An arginine was the most distinctive residue of this site, projecting from a helix beside a patch of leucines. The target was a bacterial 4a-hydroxytetrahydrobiopterin dehydratase, and the binder was a nanobody. All structures and binding effects here were computed rather than measured, and could be mistaken.

Target sequence: MSWIEKDGALEREFKFRDFSEAWAFMSRVALLAEAQDHHPEWSNVYNCVSIRLTTHDAGGLTDKDRKLAEAIDAL

Starting nanobody: QVQLVESGGGLVQPGGSLRLSCVASGFDTFTFSLLMIGWFRQAPGKEREGLSRIDGLDPSITSYSDSVKGRFTISRDNAKNTVYLQMNSLKPEDTAVYYCARIRGFGLDPDDDPYWGQGTQVTVSS

Predicted structure:
């Protein structure tokens, strides 16, 4: 399924075949984040990437979070 | 609305060639340049099979299934939000509906990509 809204953030986990696929995905997310000047909280363990989007200055969700989530979903 | 639209199919004689196009709409050029795109086909009564994939950031990174390797060439033009499949030395067994789709892995297996379109029919008649 897609993003889960929880505690003022959007959260999603992605699974891939191996680390190389996860890293390729993360590399593309990093480029999107830099282009939008909005960066995720995220972690990676082998083939799993966990992403959390929130706007710290706002203390919760904003359109920046939703725009980045949408772009990540397109990858 | 985000879409991938295939075109360029048709009727061709064995040994002939066709070039398919996959045009992405609803994407800006930067987002399109990050996508990995694959070509798939489905013949009547068969499962959809993966044929080829191309990386976005480095279009020289490509993969092909054994059934088309050496005959088909995938390429892309990110300025036009388009991926191509050049199909040479066509055989009757290449007759199928051809689809392009965003993919997230490096394999050629189909997935539940929401961007499946109607496809474009390729018929190779003897």
């Amino acid at each position: 399924m897609s993003w889960i809204e929880k505690d003022g953030a959007l959260e999603r986990e992605f699974k891939f075949r191996d680390f190389s696929e996860a890293w390729a995905f993360m590399s593309r997310v990093a480029l999107l984040a830099e282009a939008q000047d909005h960066h995720p909280e995220w972690s990676n363990v082998y083939n799993c990437v966990s992403i959390r989007l929130t706007t710290h200055d706002a203390g919760g969700l904003t359109d920046k979070d939703r725009k980045l989530a949408e772009a990540i979903d397109a990858l | 609305q985000v879409q991938l639209v295939e075109s360029g199919g048709g009727l061709v004689q064995p040994g002939g060639s066709l070039r398919l196009s996959c045009v992405a709409s609803g994407f800006d050029t930067f987002t399109f340049s990050l996508l990995m795109i694959g070509w798939f086909r489905q013949a009547p009564g068969k499962e959809r099979e993966g044929l080829s994939r191309i990386d976005g950031l480095d279009p020289s990174i490509t993969s092909y299934s054994d059934s088309v390797k050496g005959r088909f060439t995938i390429s892309r033009d990110n300025a036009k939000n388009t991926v191509y499949l050049q199909m040479n030395s066509l055989k009757p067994e290449d007759t199928a509906v051809y689809y392009c789709a965003r993919i997230r892995g490096f394999g050629l297996d189909p997935d539940d990509d929401p961007y499946w379109g109607q496809g474009t029919q390729v018929t190779v008649s003897s």

Numbering runs sequentially along each chain, not by an antibody scheme. In the starting model, the binder's CDR1 lay against that arginine, R28, and the target's L31, L32 and A35. CDR3 reached both the target's C-terminal residues, D73 to L75, and its helical stretch from S20 to A24. Each variant was made from and compared with the incumbent, the best design up to that point.

## Variant 1: L34->R

The prediction flagged L34->R for a possible affinity loss. This CDR1 leucine had rested against the target's L31, L32 and L75, with a backbone hydrogen bond to R28. The variant could not be placed reliably, but a positive charge probably suited neither the leucine patch nor the arginine beside it.

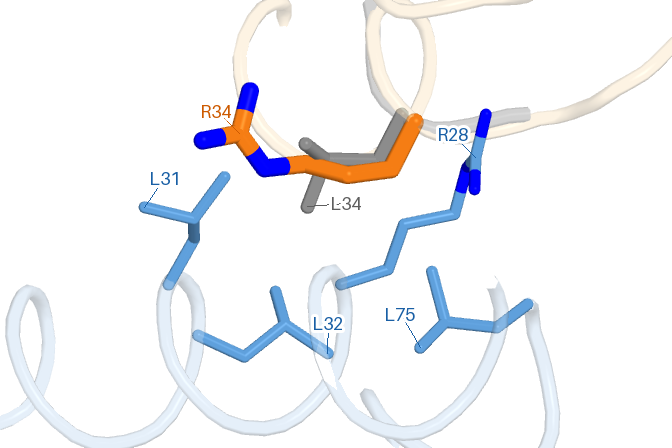
L34->R overlaid on the earlier pose, with the old side chain in gray, the new one in orange, and target R28, L31, L32 and L75 in blue. In every panel, a dashed line is a polar contact in that particular model; the text follows the consensus of the predictions, so the two can differ.

## Variant 2: R104->L

The predicted effect of R104->L was weaker binding. This CDR3 arginine had lain against target F16 and L75 and hydrogen-bonded to the backbone of D73 and L75. No dependable pose emerged with leucine, whose side chain cannot donate such bonds. Losing them presumably outweighed any relief from the like charge of target R12 nearby.

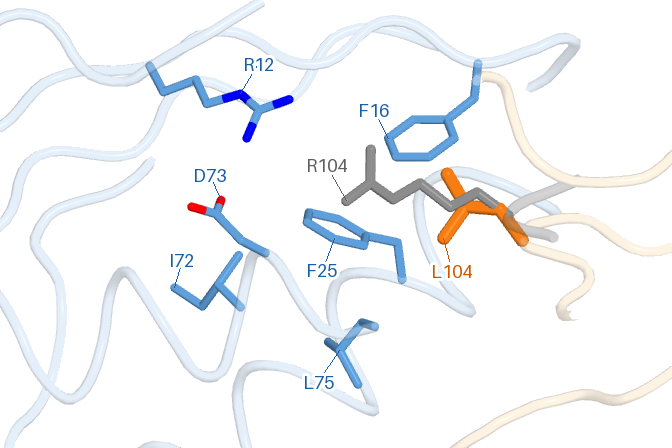
R104->L among target R12, F16, F25, I72, D73 and L75.

## Variant 3: M36->E

The binder was changed by M36->E, and predicted binding was impaired. The CDR1 methionine had leaned on target R28, so glutamate might have offered a salt bridge. The resulting pose was too uncertain to show why that opportunity did not pay off.

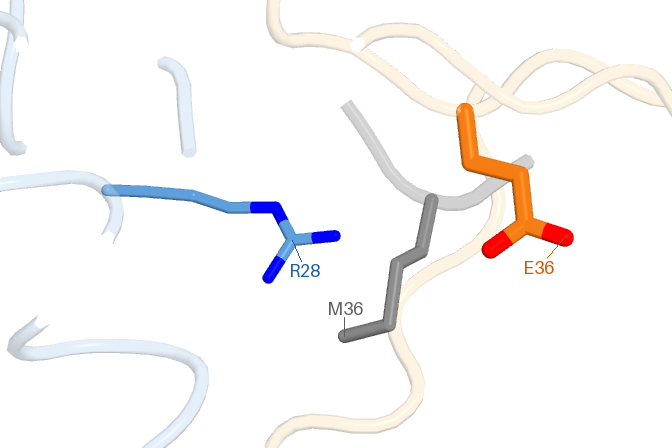
M36->E beside target R28.

## Variant 4: D55->R

D55->R was flagged for a possible drop in computed affinity. The CDR2 aspartate had only grazed target R28, and the variant found no convincing placement. Reversing the charge may have turned a loose attraction into repulsion, since charges interact without needing to touch.

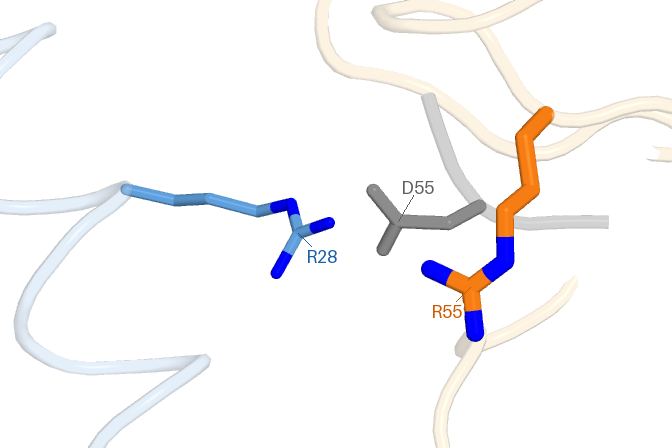
D55->R near target R28.

## Variant 5: R104->L and G105->S

Together, R104->L and G105->S were expected to weaken binding. The arginine's hydrogen bonds to the target's C-terminal backbone were again removed, while the glycine had only brushed target E21. No trustworthy pose resulted. Serine evidently failed to rescue the leucine substitution, though its own effect was not isolated.

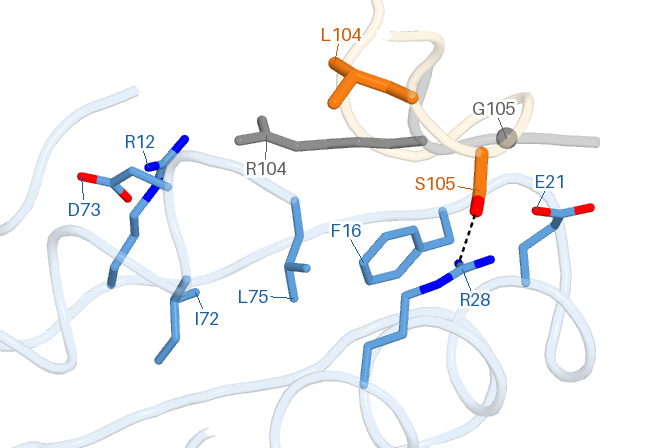
R104->L and G105->S, with target residues including F16, E21, D73 and L75.

## Variant 6: M36->N and G107->Y

The binder received M36->N and G107->Y, and a predicted enhancement of binding followed. Where the CDR3 glycine had made no lasting contact, tyrosine lay against target R17 and E21. Asparagine touched target R28 more lightly than methionine had.

Elsewhere, binder R104 gained a backbone hydrogen bond to target R28, while binder L57 left target L31 and binder R102 lost its bond to target L75. The added aromatic surface was a plausible benefit, but this variant could not separate the substitutions. Both entered the new incumbent.

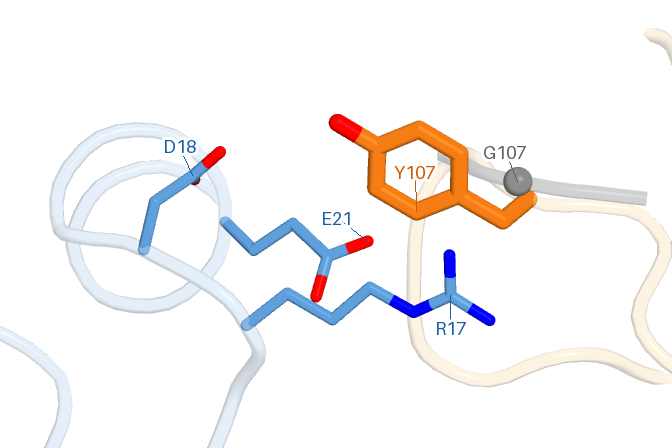
G107->Y beside target R17, D18 and E21.

## Variant 7: R104->Y and Y107->M

The flag on R104->Y with Y107->M was a large predicted affinity loss. The pair removed both the arginine bonded to the backbone of target D73 and L75 and the ring resting on target R17 and E21. With no reliable pose, the cost could not be apportioned, although the earlier results made position 104 a suspect.

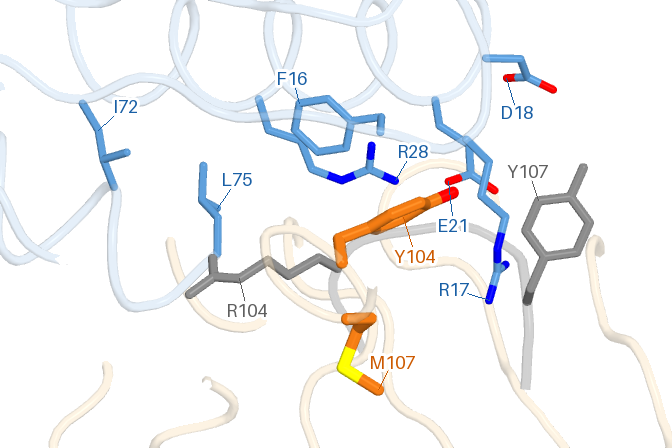
R104->Y and Y107->M, with target residues including F16, R17, E21 and L75.

## Variant 8: Y107->G

The expected effect of Y107->G was weaker binding. This reversion kept N36 but gave up the ring's contacts with target R17 and E21, and binder R104 lost its backbone bond to target R28. Binder N36 and D55 gained polar contacts with R28, and binder L57 returned to target L31, apparently without compensating. In this background, then, the tyrosine contributed.

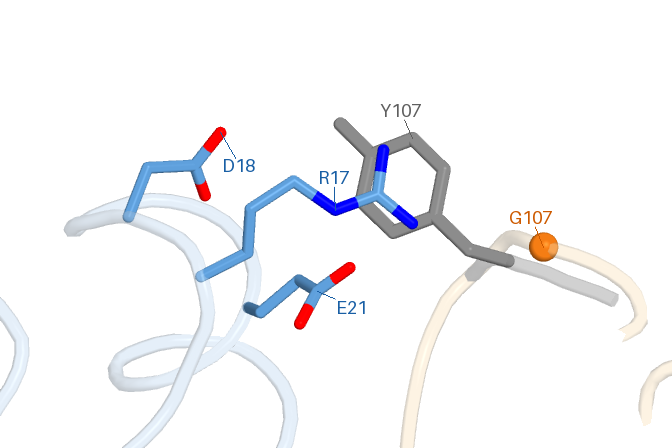
Y107->G near target R17, D18 and E21.

## Variant 9: F106->K

After F106->K, modelled binding was impaired. The CDR3 phenylalanine had covered target S20, E21 and A24. Lysine kept the backbone hydrogen bond to E21 and added a salt bridge to target D18 and a hydrogen bond to S20, but no longer lay on A24. Exposed polar contacts compete with water, so they may have been worth less than a ring covering the helix.

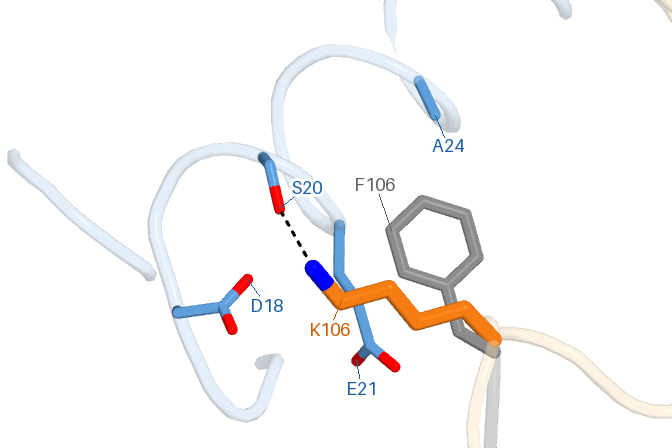
F106->K against target D18, S20, E21 and A24.

## Variant 10: L57->Q

L57->Q was flagged as a possible no-op for predicted affinity. Leucine and glutamine both rested on target R28, suggesting that this CDR2 contact did not require a purely hydrophobic side chain. The incumbent kept its leucine.

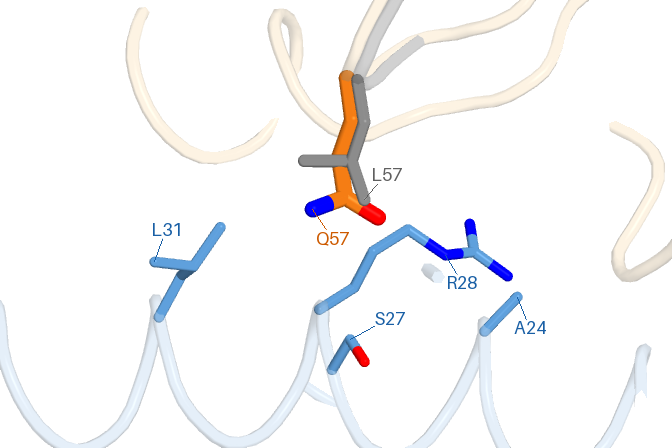
L57->Q with target A24, S27, R28 and L31.

## Variant 11: Y115->L

The predicted effect of Y115->L was stronger binding. Neither residue at this CDR3 position made a persistent contact with the target, so the contacts did not explain the gain. An influence on loop shape was conceivable but not shown. L115 was carried forward.

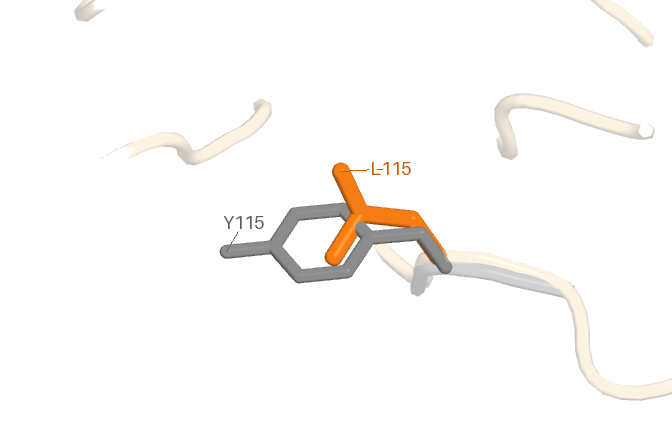
Y115->L, with no target residue near enough to draw.

## Variant 12: Y107->K

The binder was changed by Y107->K, and a severe impairment of binding was predicted. In the incumbent, tyrosine had lain on target R17 and E21 and hydrogen-bonded to D18. Lysine retained only the contact with R17, bringing like charges together. That repulsion could explain why it fared worse than simply removing the side chain had.

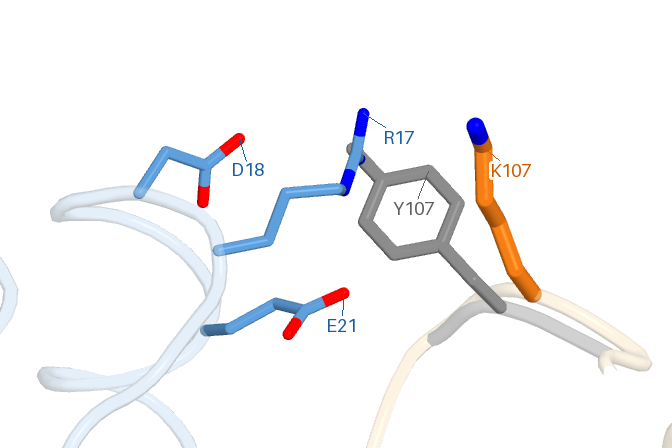
Y107->K beside target R17, D18 and E21.

## Variant 13: L35->A

L35->A was flagged for a possible gain in modelled affinity. The CDR1 leucine had pressed against target L75, whereas alanine only skimmed R28, A74 and L75. Less bulk may have let neighbouring residues settle more comfortably, although no new interaction demonstrated this. A35 joined the incumbent.

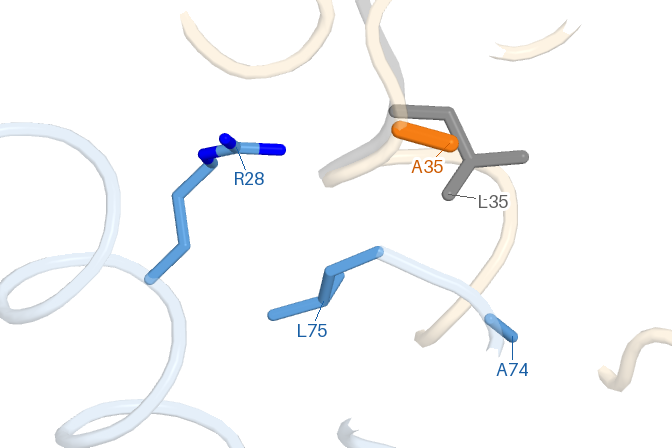
L35->A near target R28, A74 and L75.

## Variant 14: T31->M and F106->R

T31->M with F106->R was expected to make binding much weaker. The CDR1 threonine had sat against target L32, while methionine made only glancing contact with L32, A71 and A74. Arginine stayed on target E21 but lost the ring's coverage of S20 and A24. This echoed the lysine result at 106, though either substitution could have contributed.

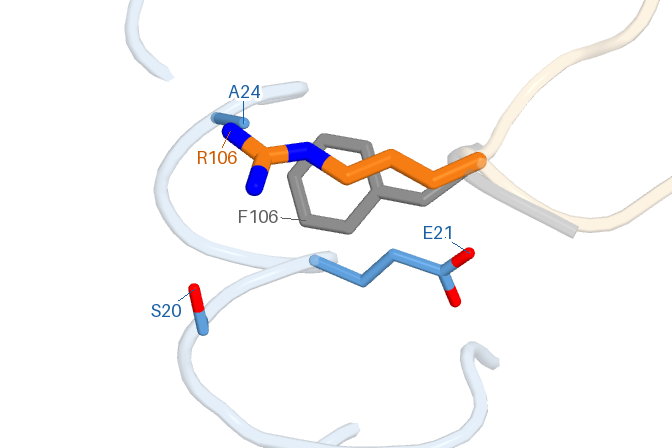
F106->R against target S20, E21 and A24.

## Variant 15: L57->Q and D109->E

The binder took on L57->Q and D109->E, and computed binding was enhanced. Glutamine touched target R28 and L31 more lightly than leucine had, and the CDR3 glutamate preserved aspartate's salt bridge to target R17. Binder T31 gained contact with target A71, and binder R104 settled onto target F16 and bonded to the I72 backbone. Binder Y107 lost its bond to target D18.

Since L57->Q alone had been neutral, the longer acid was the more tempting explanation, but that comparison came from an earlier background. Both substitutions were kept.

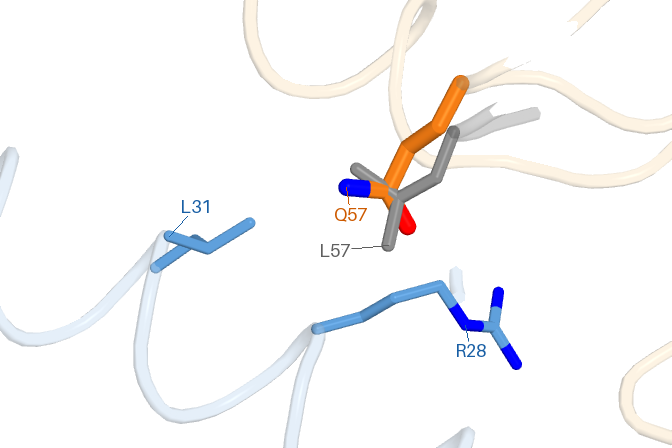
L57->Q beside target R28 and L31.

## Variant 16: R102->K and R104->T

The flag on R102->K with R104->T was a steep fall in predicted affinity. Binder R102 had bonded to the target's D73 backbone and rested on A74 and L75. Binder R104 had bonded to the backbone of target I72, D73 and L75 while contacting F14 and F16.

The variant had no credible pose. Carbonyls exposed at the end of a helix suit arginine's broad hydrogen-bonding group, which lysine and the much shorter threonine probably could not jointly replace.

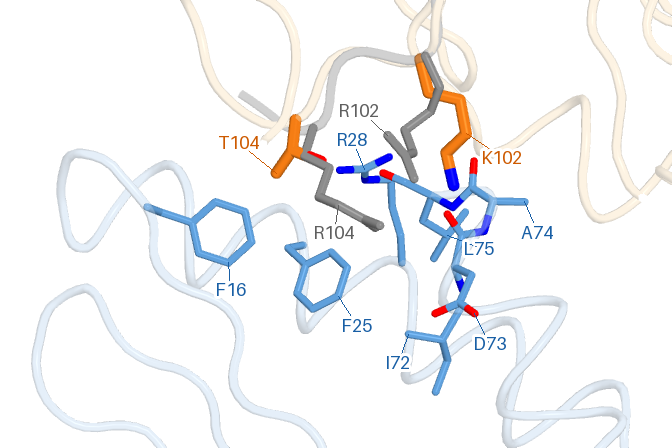
R102->K and R104->T overlaid on the earlier pose, with target residues including F16, I72, D73, A74 and L75.

## Variant 17: Y107->G

Y107->G was predicted to leave binding neither stronger nor weaker. By now the tyrosine contacted only target R17, and glycine just brushed E21. The same reversion had been costly in variant 8, so the ring seemed to matter less in this incumbent, perhaps because it had already lost its hold on E21. Y107 stayed.

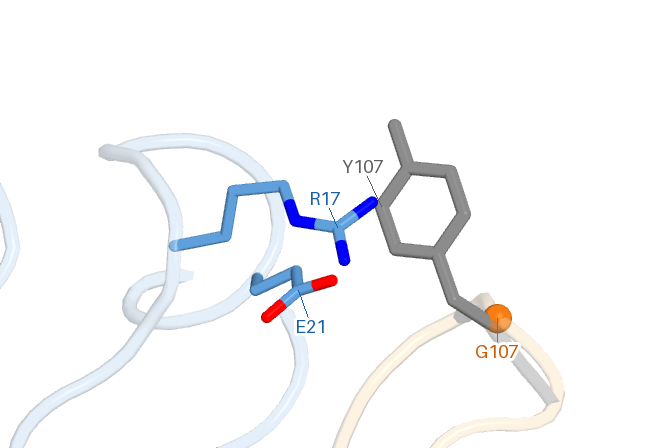
Y107->G near target R17 and E21.

## Variant 18: F30->H

The binder was changed by F30->H, and modelled binding suffered greatly. The CDR1 phenylalanine had covered target L31, L32 and A35, whereas histidine held no stable contact. Its neighbours shifted too: binder T31 moved from target L32 and A71 to A74, and binder L34 lost its backbone bond to target R28. A smaller, more polar ring was apparently a poor match for this hydrophobic patch.

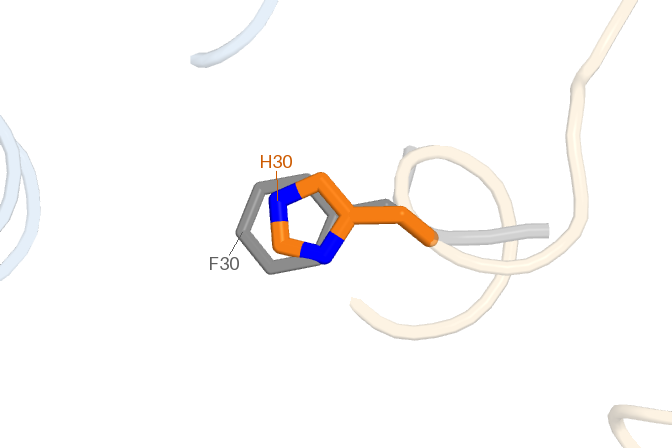
F30->H, with the old binder overlaid on the new pose and no target residue near enough to draw.

## Variant 19: F27->V and N36->S

F27->V with N36->S was flagged as roughly neutral for computed affinity. Valine made less contact with target A74 than phenylalanine had, and serine, like asparagine, hardly reached target R28. Binder V2 moved onto A74 and binder D55 and Q57 gained polar contacts with R28, while binder R104 lost its bond to R28 and its side-chain packing against target L75. These changes may have cancelled out, and the incumbent was retained.

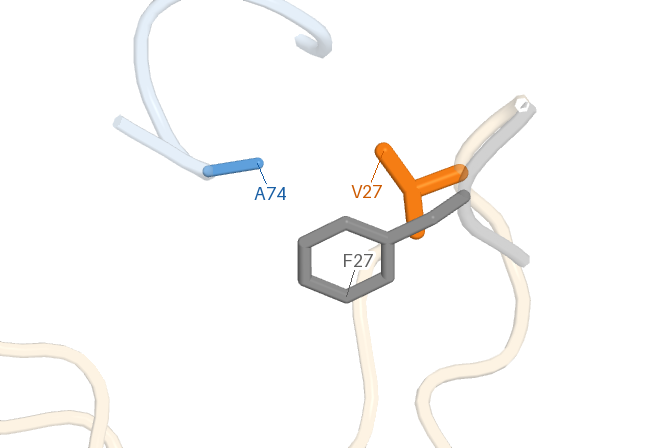
F27->V beside target A74.

## What the predictions favored

The best design overall was variant 15, carrying L35->A, M36->N, L57->Q, G107->Y, D109->E and Y115->L. Its predicted binding was far better than that of the starting nanobody, although the modelled interface was only moderately certain.

Final nanobody: QVQLVESGGGLVQPGGSLRLSCVASGFDTFTFSLANIGWFRQAPGKEREGLSRIDGQDPSITSYSDSVKGRFTISRDNAKNTVYLQMNSLKPEDTAVYYCARIRGFYLEPDDDPLWGQGTQVTVSS

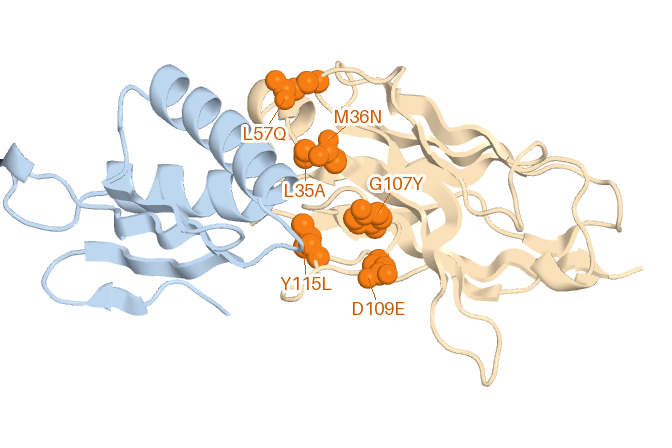
The final complex, with the target in pale blue, the binder in pale orange, and side chains that differ from the start as orange spheres.

The predictions favored hydrophobic side chains at binder positions 30 and 34, where phenylalanine and leucine covered the target's L31 and L32, and a phenylalanine at 106 over target S20, E21 and A24. They also favored arginines reaching the target's C-terminal backbone. The evidence was clearest for binder R104, since R102 was never changed alone.

Around target R17, the preferred design placed an acid at binder position 109 and a tyrosine at 107, whose value depended on the background. A small residue at 35 and a leucine at 115 helped for reasons the contacts left open, while position 57 accepted leucine or glutamine.

The changes to avoid were replacing binder R104, making position 30 polar, trading the ring at 106 for a cation, and adding positive charge at 34, 55 or 107, near the target's arginines. Opposite charge alone was no guarantee either, as glutamate at binder position 36, beside target R28, was also predicted to weaken binding.